Client: What surface does this antibody Fv cover?

Consultant: It lies across several strands and adjoining loops of the molybdopterin synthase sulfur carrier subunit from Piscirickettsiaceae. Every structure and binding verdict here comes from computation, not experiment.

Client: The target is: MSKVTVKLFASLMQYLPINSTKHHGFDYDITKNPTVGYLIDDLKLPRNVIHIVLLNGVYLDAETRDQKVLTDGDVLGFWPPVAGG

The starting design is: VH: EVQLVQSGAEVKKPGASVKVSCKASGYTFTDYWMHWVRQAPGQGLEWIGGIYPRNGQTKYRQKFQGRVTMTADTSTSTVYMELSSLRSEDTAVYYCARGLSDDDFAFVFYGMDVWGQGTLVTVSS VL: DVQVTQSPSSLSASVGDRVTITCRSSQSISIGGLFNTLSWYLHKPGKAPQLLIYEGSKRASGVPDRFSGSGSGTDFTLTISSLQPEDFATYYCMQNYNFSPTFGQGTKVEIK

Consultant: Numbering is sequential along each chain, not by an antibody scheme. Binder residues are marked heavy-chain or light-chain; the rest are the target's.

Client: The first trial puts aspartate in place of heavy-chain Phe105 and phenylalanine in place of heavy-chain Val108, both in CDR-H3. The old ring grazes Phe9 and Trp79; the valine rests on Trp79. The predicted effect on binding?

Consultant: Decline. No reliable pose emerges to explain it, and the starting design remains the current lead.

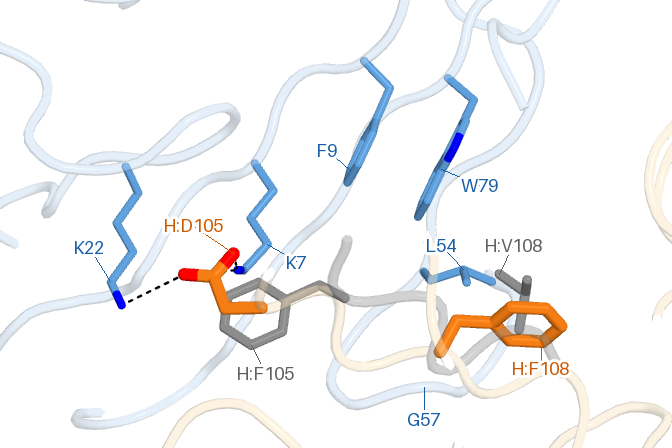
Heavy-chain Asp105 and Phe108 near target Phe9 and Trp79, with old side chains gray, new ones orange and target residues blue. Only one of the repeated predictions is pictured each time, with dashes for its possible hydrogen bonds; the text goes by what most predictions agree on, which may be fewer bonds.

Client: Next, proline in place of heavy-chain Ala106, which has no steady contact, and valine in place of heavy-chain Phe107, which meets Val75. Is predicted affinity enhanced?

Consultant: Yes, greatly, and both swaps carry forward. Proline sits against Asn56 and Gly57, valine against Leu54. Heavy-chain Phe105 gains Leu54 and Val75, and heavy-chain Arg54 gains Val75. Together the swaps may settle the loop onto the hydrophobic strands.

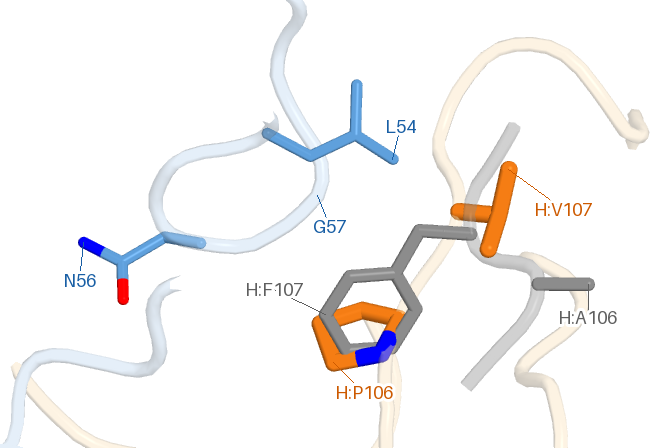
Heavy-chain Pro106 and Val107 near target Leu54, Asn56 and Gly57, with the old binder overlaid on the new pose.

Client: Now histidine in place of heavy-chain Arg54 in CDR-H2, with isoleucine in place of light-chain Leu34 and methionine in place of light-chain Phe35 in CDR-L1. The arginine meets Val75 and hydrogen-bonds to Gly73's backbone; the others touch Ile52, the phenylalanine also Trp79. Is modelled association disrupted?

Consultant: Yes, severely. Histidine meets Gly73, isoleucine His51 and Ile52, methionine only Ile52. The pose shifts and heavy-chain Phe105 loses part of its packing. Losing the hydrogen bond and the aromatic contact could both contribute.

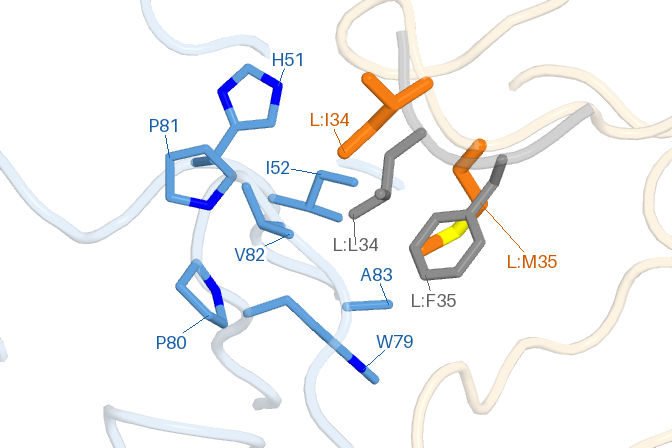
Light-chain Ile34 and Met35 near target His51, Ile52 and Trp79.

Client: Take glutamate in place of heavy-chain Gln57, leucine in place of heavy-chain Val107 and glutamate in place of light-chain Ile31. The originals respectively hydrogen-bond to Asn56, touch Leu54, and cover Ile52 and Tyr59. A verdict on the computed result?

Consultant: Decline. Both glutamates merely skim the target. Leucine meets Asn56 and Val75, while heavy-chain Pro106 leaves Asn56 and Gly57. Charge probably suits the nonpolar Ile52 patch poorly, though no swap is isolated.

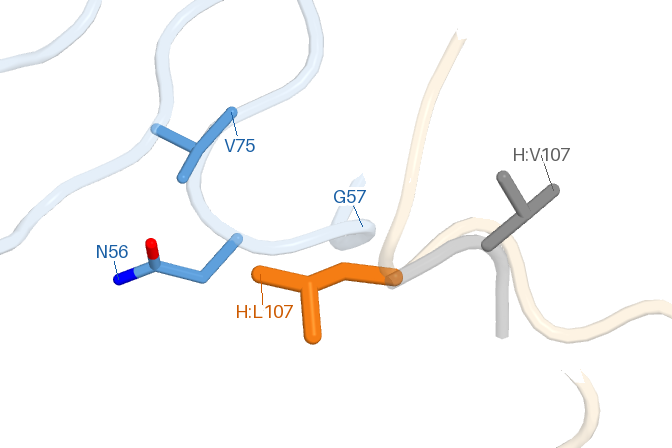
Heavy-chain Leu107 near target Asn56, Gly57 and Val75, with the old binder overlaid on the new pose.

Client: What about leucine in place of heavy-chain Arg54, the partner of Gly73 and Val75, and glutamine in place of light-chain Gly32, whose backbone hydrogen-bonds to His51? Does expected affinity rise?

Consultant: No, it falls sharply. Without a dependable pose, contacts cannot say why.

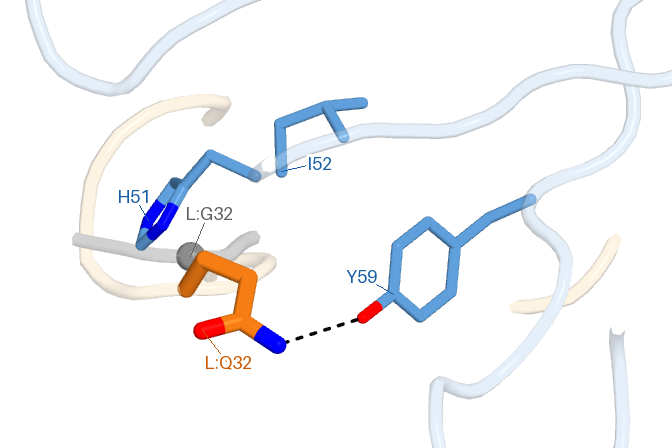
Light-chain Gln32 near target His51, Ile52 and Tyr59.

Client: Then asparagine in place of that same heavy-chain Arg54, and leucine in place of heavy-chain Phe105, which spans Lys7, Phe9, Leu54, Val75, Leu76, Gly77 and Trp79. Does that disrupt predicted association?

Consultant: Yes, badly. Asparagine touches Gly73 without the hydrogen bond, and leucine only brushes Lys7, Phe9 and Trp79. This broad patch may need a flat ring, but either swap could be responsible.

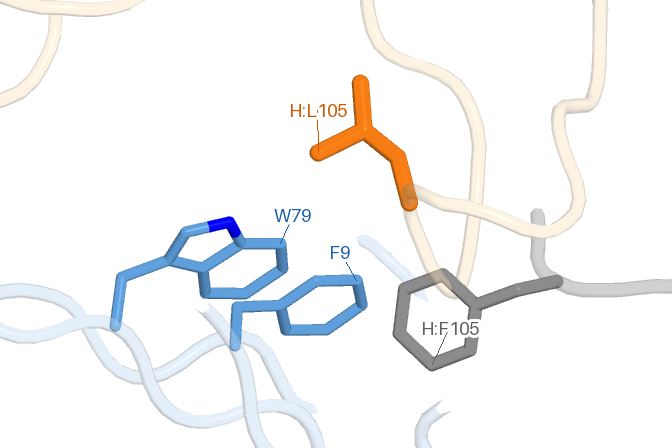
Heavy-chain Leu105 near target Phe9 and Trp79, with the old binder overlaid on the new pose.

Client: And isoleucine in place of light-chain Leu34 alone, where leucine leans on Ile52? The predicted binding consequence?

Consultant: None. Isoleucine adds His51, Pro81 and Val82, apparently to little benefit, so the current lead stands.

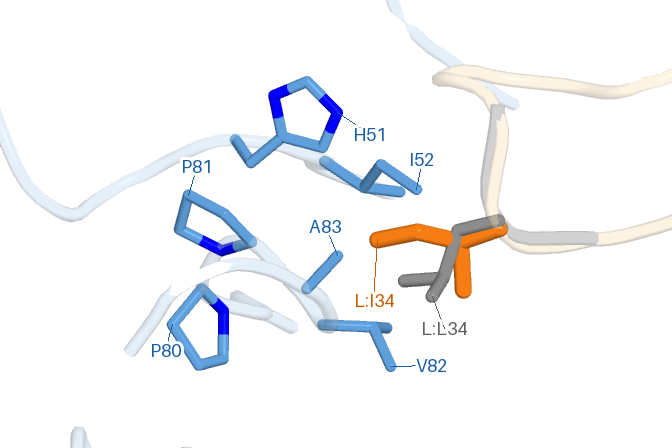
Light-chain Ile34 near target His51, Ile52, Pro81 and Val82.

Client: Next is tyrosine in place of each of heavy-chain Asn55, heavy-chain Val107 and light-chain Gly32. These respectively graze Asn56 and Asp74, touch Leu54 and hydrogen-bond to His51. Is modelled affinity enhanced?

Consultant: No, much diminished, with no trustworthy pose. The bulky rings might crowd the interface, but that is conjecture.

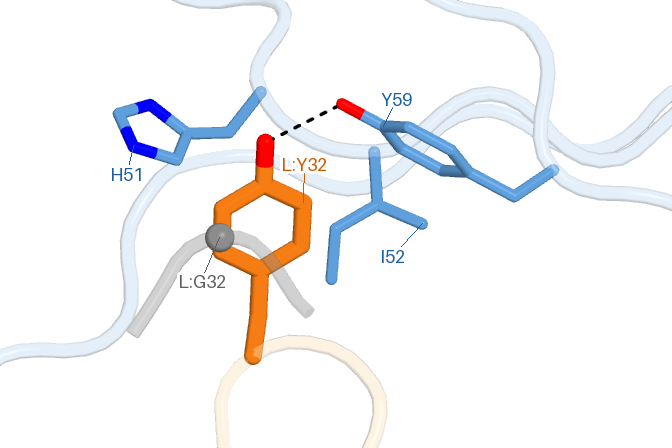
Light-chain Tyr32 near target His51, Ile52 and Tyr59.

Client: Consider methionine in place of heavy-chain Phe109, which lies on Leu54, and isoleucine in place of light-chain Phe35, which bridges Ile52 and Trp79. Is association expected to suffer?

Consultant: Yes, it is. Methionine keeps Leu54, but isoleucine loses Trp79 and scarcely reaches Ile52. That suggests the light-chain ring's reach matters, without proving it.

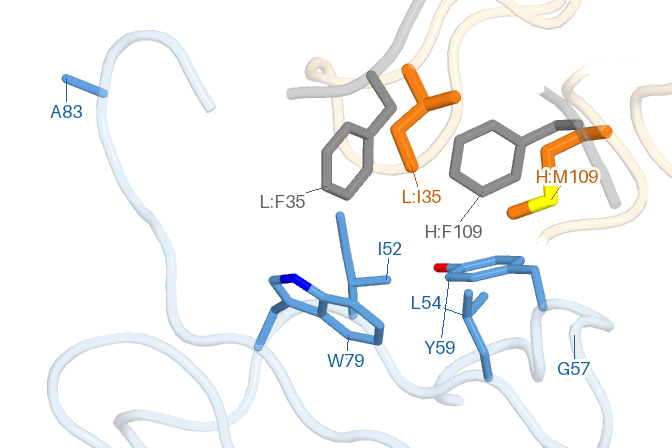
Light-chain Ile35 and heavy-chain Met109 near target Ile52, Leu54 and Trp79.

Client: Now methionine in place of light-chain Phe99, which rests on Val58 from CDR-L3. A verdict on the prediction?

Consultant: Decline, and a steep one. Methionine meets Gly57 instead, and in this setting nothing seems to make up for the lost Val58 packing.

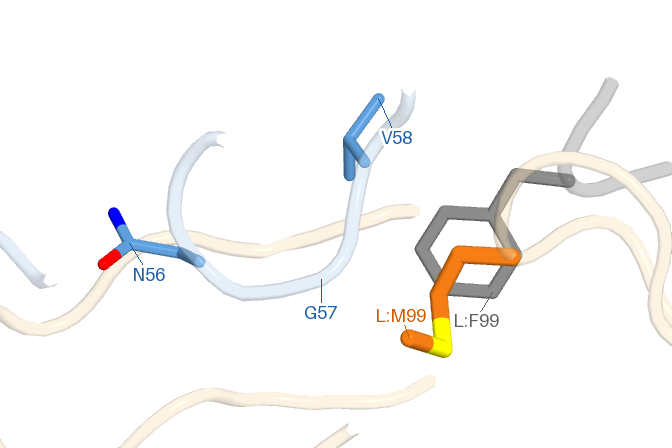
Light-chain Met99 near target Asn56, Gly57 and Val58.

Client: Another trial has proline in place of heavy-chain Val108, which touches Gly57 and shares a backbone hydrogen bond with it. It adds isoleucine in place of light-chain Leu34, on Ile52, and methionine in place of light-chain Phe99, on Val58. Does predicted affinity exceed the current lead's?

Consultant: Yes, and all three carry forward. Proline and methionine meet Gly57, isoleucine Ile52 and Ala83. The backbone bond to Gly57 now comes from heavy-chain Pro106. Neither light-chain swap helps alone, so the new proline may reshape the loop in a way that accommodates methionine, but the gain belongs to the combination.

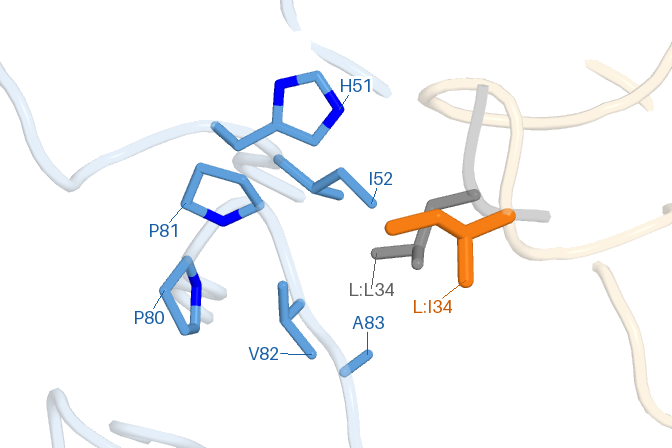
Light-chain Ile34 near target Ile52, Val82 and Ala83.

Client: Then tyrosine in place of heavy-chain Asp102 and serine in place of heavy-chain Asp103, which skim Phe9 and His23 respectively. Is computed association disrupted?

Consultant: No, it is essentially unaffected, and neither is kept. Tyrosine lies against Phe9, His23 and His24, hydrogen-bonding to both histidines; serine still skims His23. The new bonds may only repay the cost of displacing water.

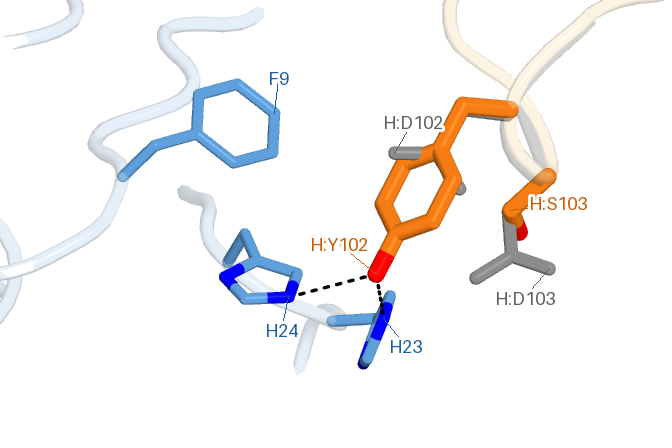
Heavy-chain Tyr102 and Ser103 near target Phe9, His23 and His24.

Client: What of serine in place of heavy-chain Pro108, which presses on Gly57? The modelled consequence?

Consultant: Decline. Serine hardly reaches Gly57, and contacts gained elsewhere do not compensate. Proline's ring probably supplies both packing and rigidity.

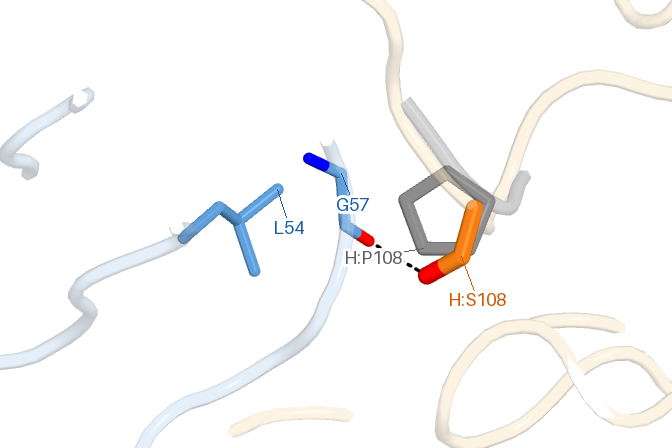
Heavy-chain Ser108 near target Leu54 and Gly57.

Client: Does phenylalanine in place of heavy-chain Tyr52, which covers Asn56 from CDR-H2, enhance predicted affinity?

Consultant: No, it is comparable, so tyrosine stays. The ring keeps Asn56 and adds Val75, suggesting the hydroxyl is dispensable.

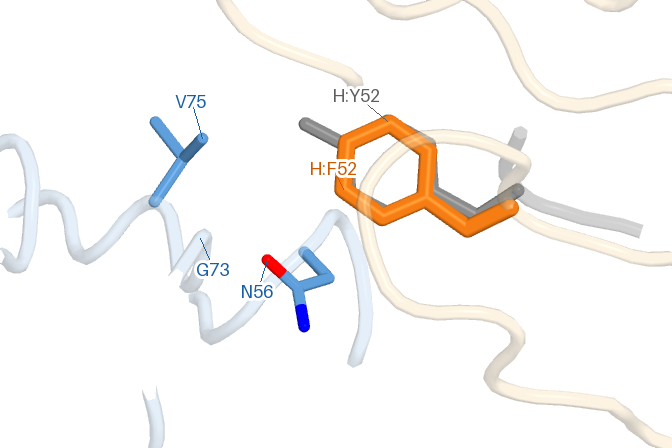
Heavy-chain Phe52 near target Asn56, Gly73 and Val75.

Client: Now arginine in place of heavy-chain Leu100, a CDR-H3 residue with no lasting target contact. Does it disrupt modelled association?

Consultant: No, association is predicted to improve, making this the current lead. Arginine has no steady contact either, so the contacts offer no explanation. An effect on loop shape or overall charge is possible.

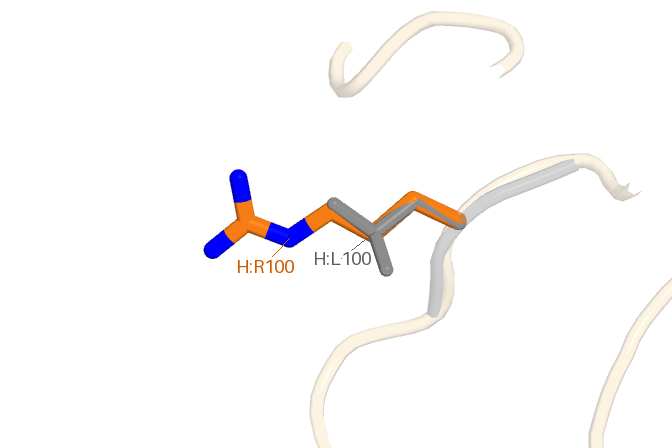
Arginine in place of heavy-chain Leu100, with no target residue close enough to draw.

Client: Take phenylalanine in place of heavy-chain Arg54, asparagine in place of heavy-chain Asp103 and threonine in place of light-chain Gly32. The originals respectively touch Gly73, graze His23 and hydrogen-bond to His51. A verdict on the expected effect?

Consultant: Decline, a large one. Phenylalanine meets Val75, asparagine has no steady partner, and threonine touches His51 and Tyr59 without the backbone bond. Heavy-chain Asn55 trades Asp74 for other partners, and heavy-chain Asp104 loses its salt bridge to Lys7. These polar losses plausibly outweigh the gains.

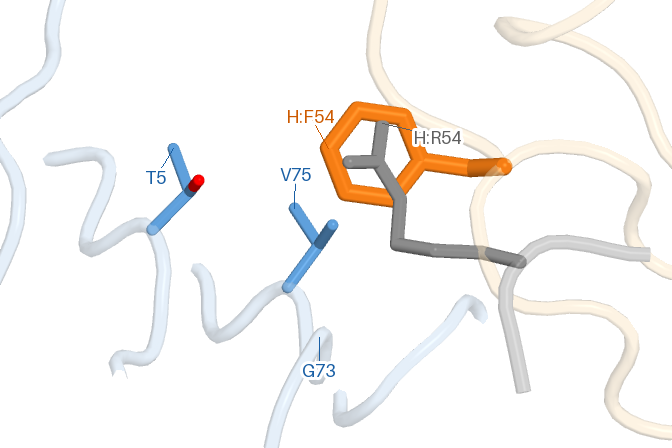
Heavy-chain Phe54 near target Thr5, Gly73 and Val75.

Client: Which design comes out best overall?

Consultant: The one with heavy-chain Arg100, Pro106, Val107 and Pro108, plus light-chain Ile34 and Met99. It has a confidently modelled interface and is predicted to bind far better than the start.

Its sequence is: VH: EVQLVQSGAEVKKPGASVKVSCKASGYTFTDYWMHWVRQAPGQGLEWIGGIYPRNGQTKYRQKFQGRVTMTADTSTSTVYMELSSLRSEDTAVYYCARGRSDDDFPVPFYGMDVWGQGTLVTVSS VL: DVQVTQSPSSLSASVGDRVTITCRSSQSISIGGIFNTLSWYLHKPGKAPQLLIYEGSKRASGVPDRFSGSGSGTDFTLTISSLQPEDFATYYCMQNYNMSPTFGQGTKVEIK

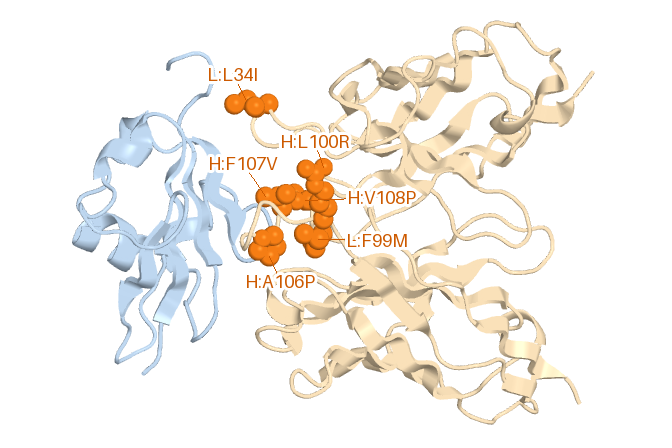
The whole final complex, target pale blue and binder pale orange, with side chains that differ from the start as orange spheres.

Client: So what does this target want from a binder?

Consultant: The predictions favor an aromatic ring at heavy-chain 105, spread over Phe9, Leu54, Val75 and Trp79, with heavy-chain Asp104 pairing with Lys7 and Lys22. They favor prolines at heavy-chain 106 and 108 against the Asn56 and Gly57 loop, valine between them, and arginine at heavy-chain 100. Heavy-chain Trp33, Gln57 and a ring at heavy-chain 52 surround Asn56, while heavy-chain Asn55 hydrogen-bonds to Asp74. Around Ile52 they favor nonpolar side chains at light-chain 31 and 34 and phenylalanine at light-chain 35.

They discourage serine at heavy-chain 108, and light-chain Met99 without its companion swaps. Every trial replacing heavy-chain Arg54 or light-chain Gly32 fares far worse, though always alongside other swaps, so both are safest left alone.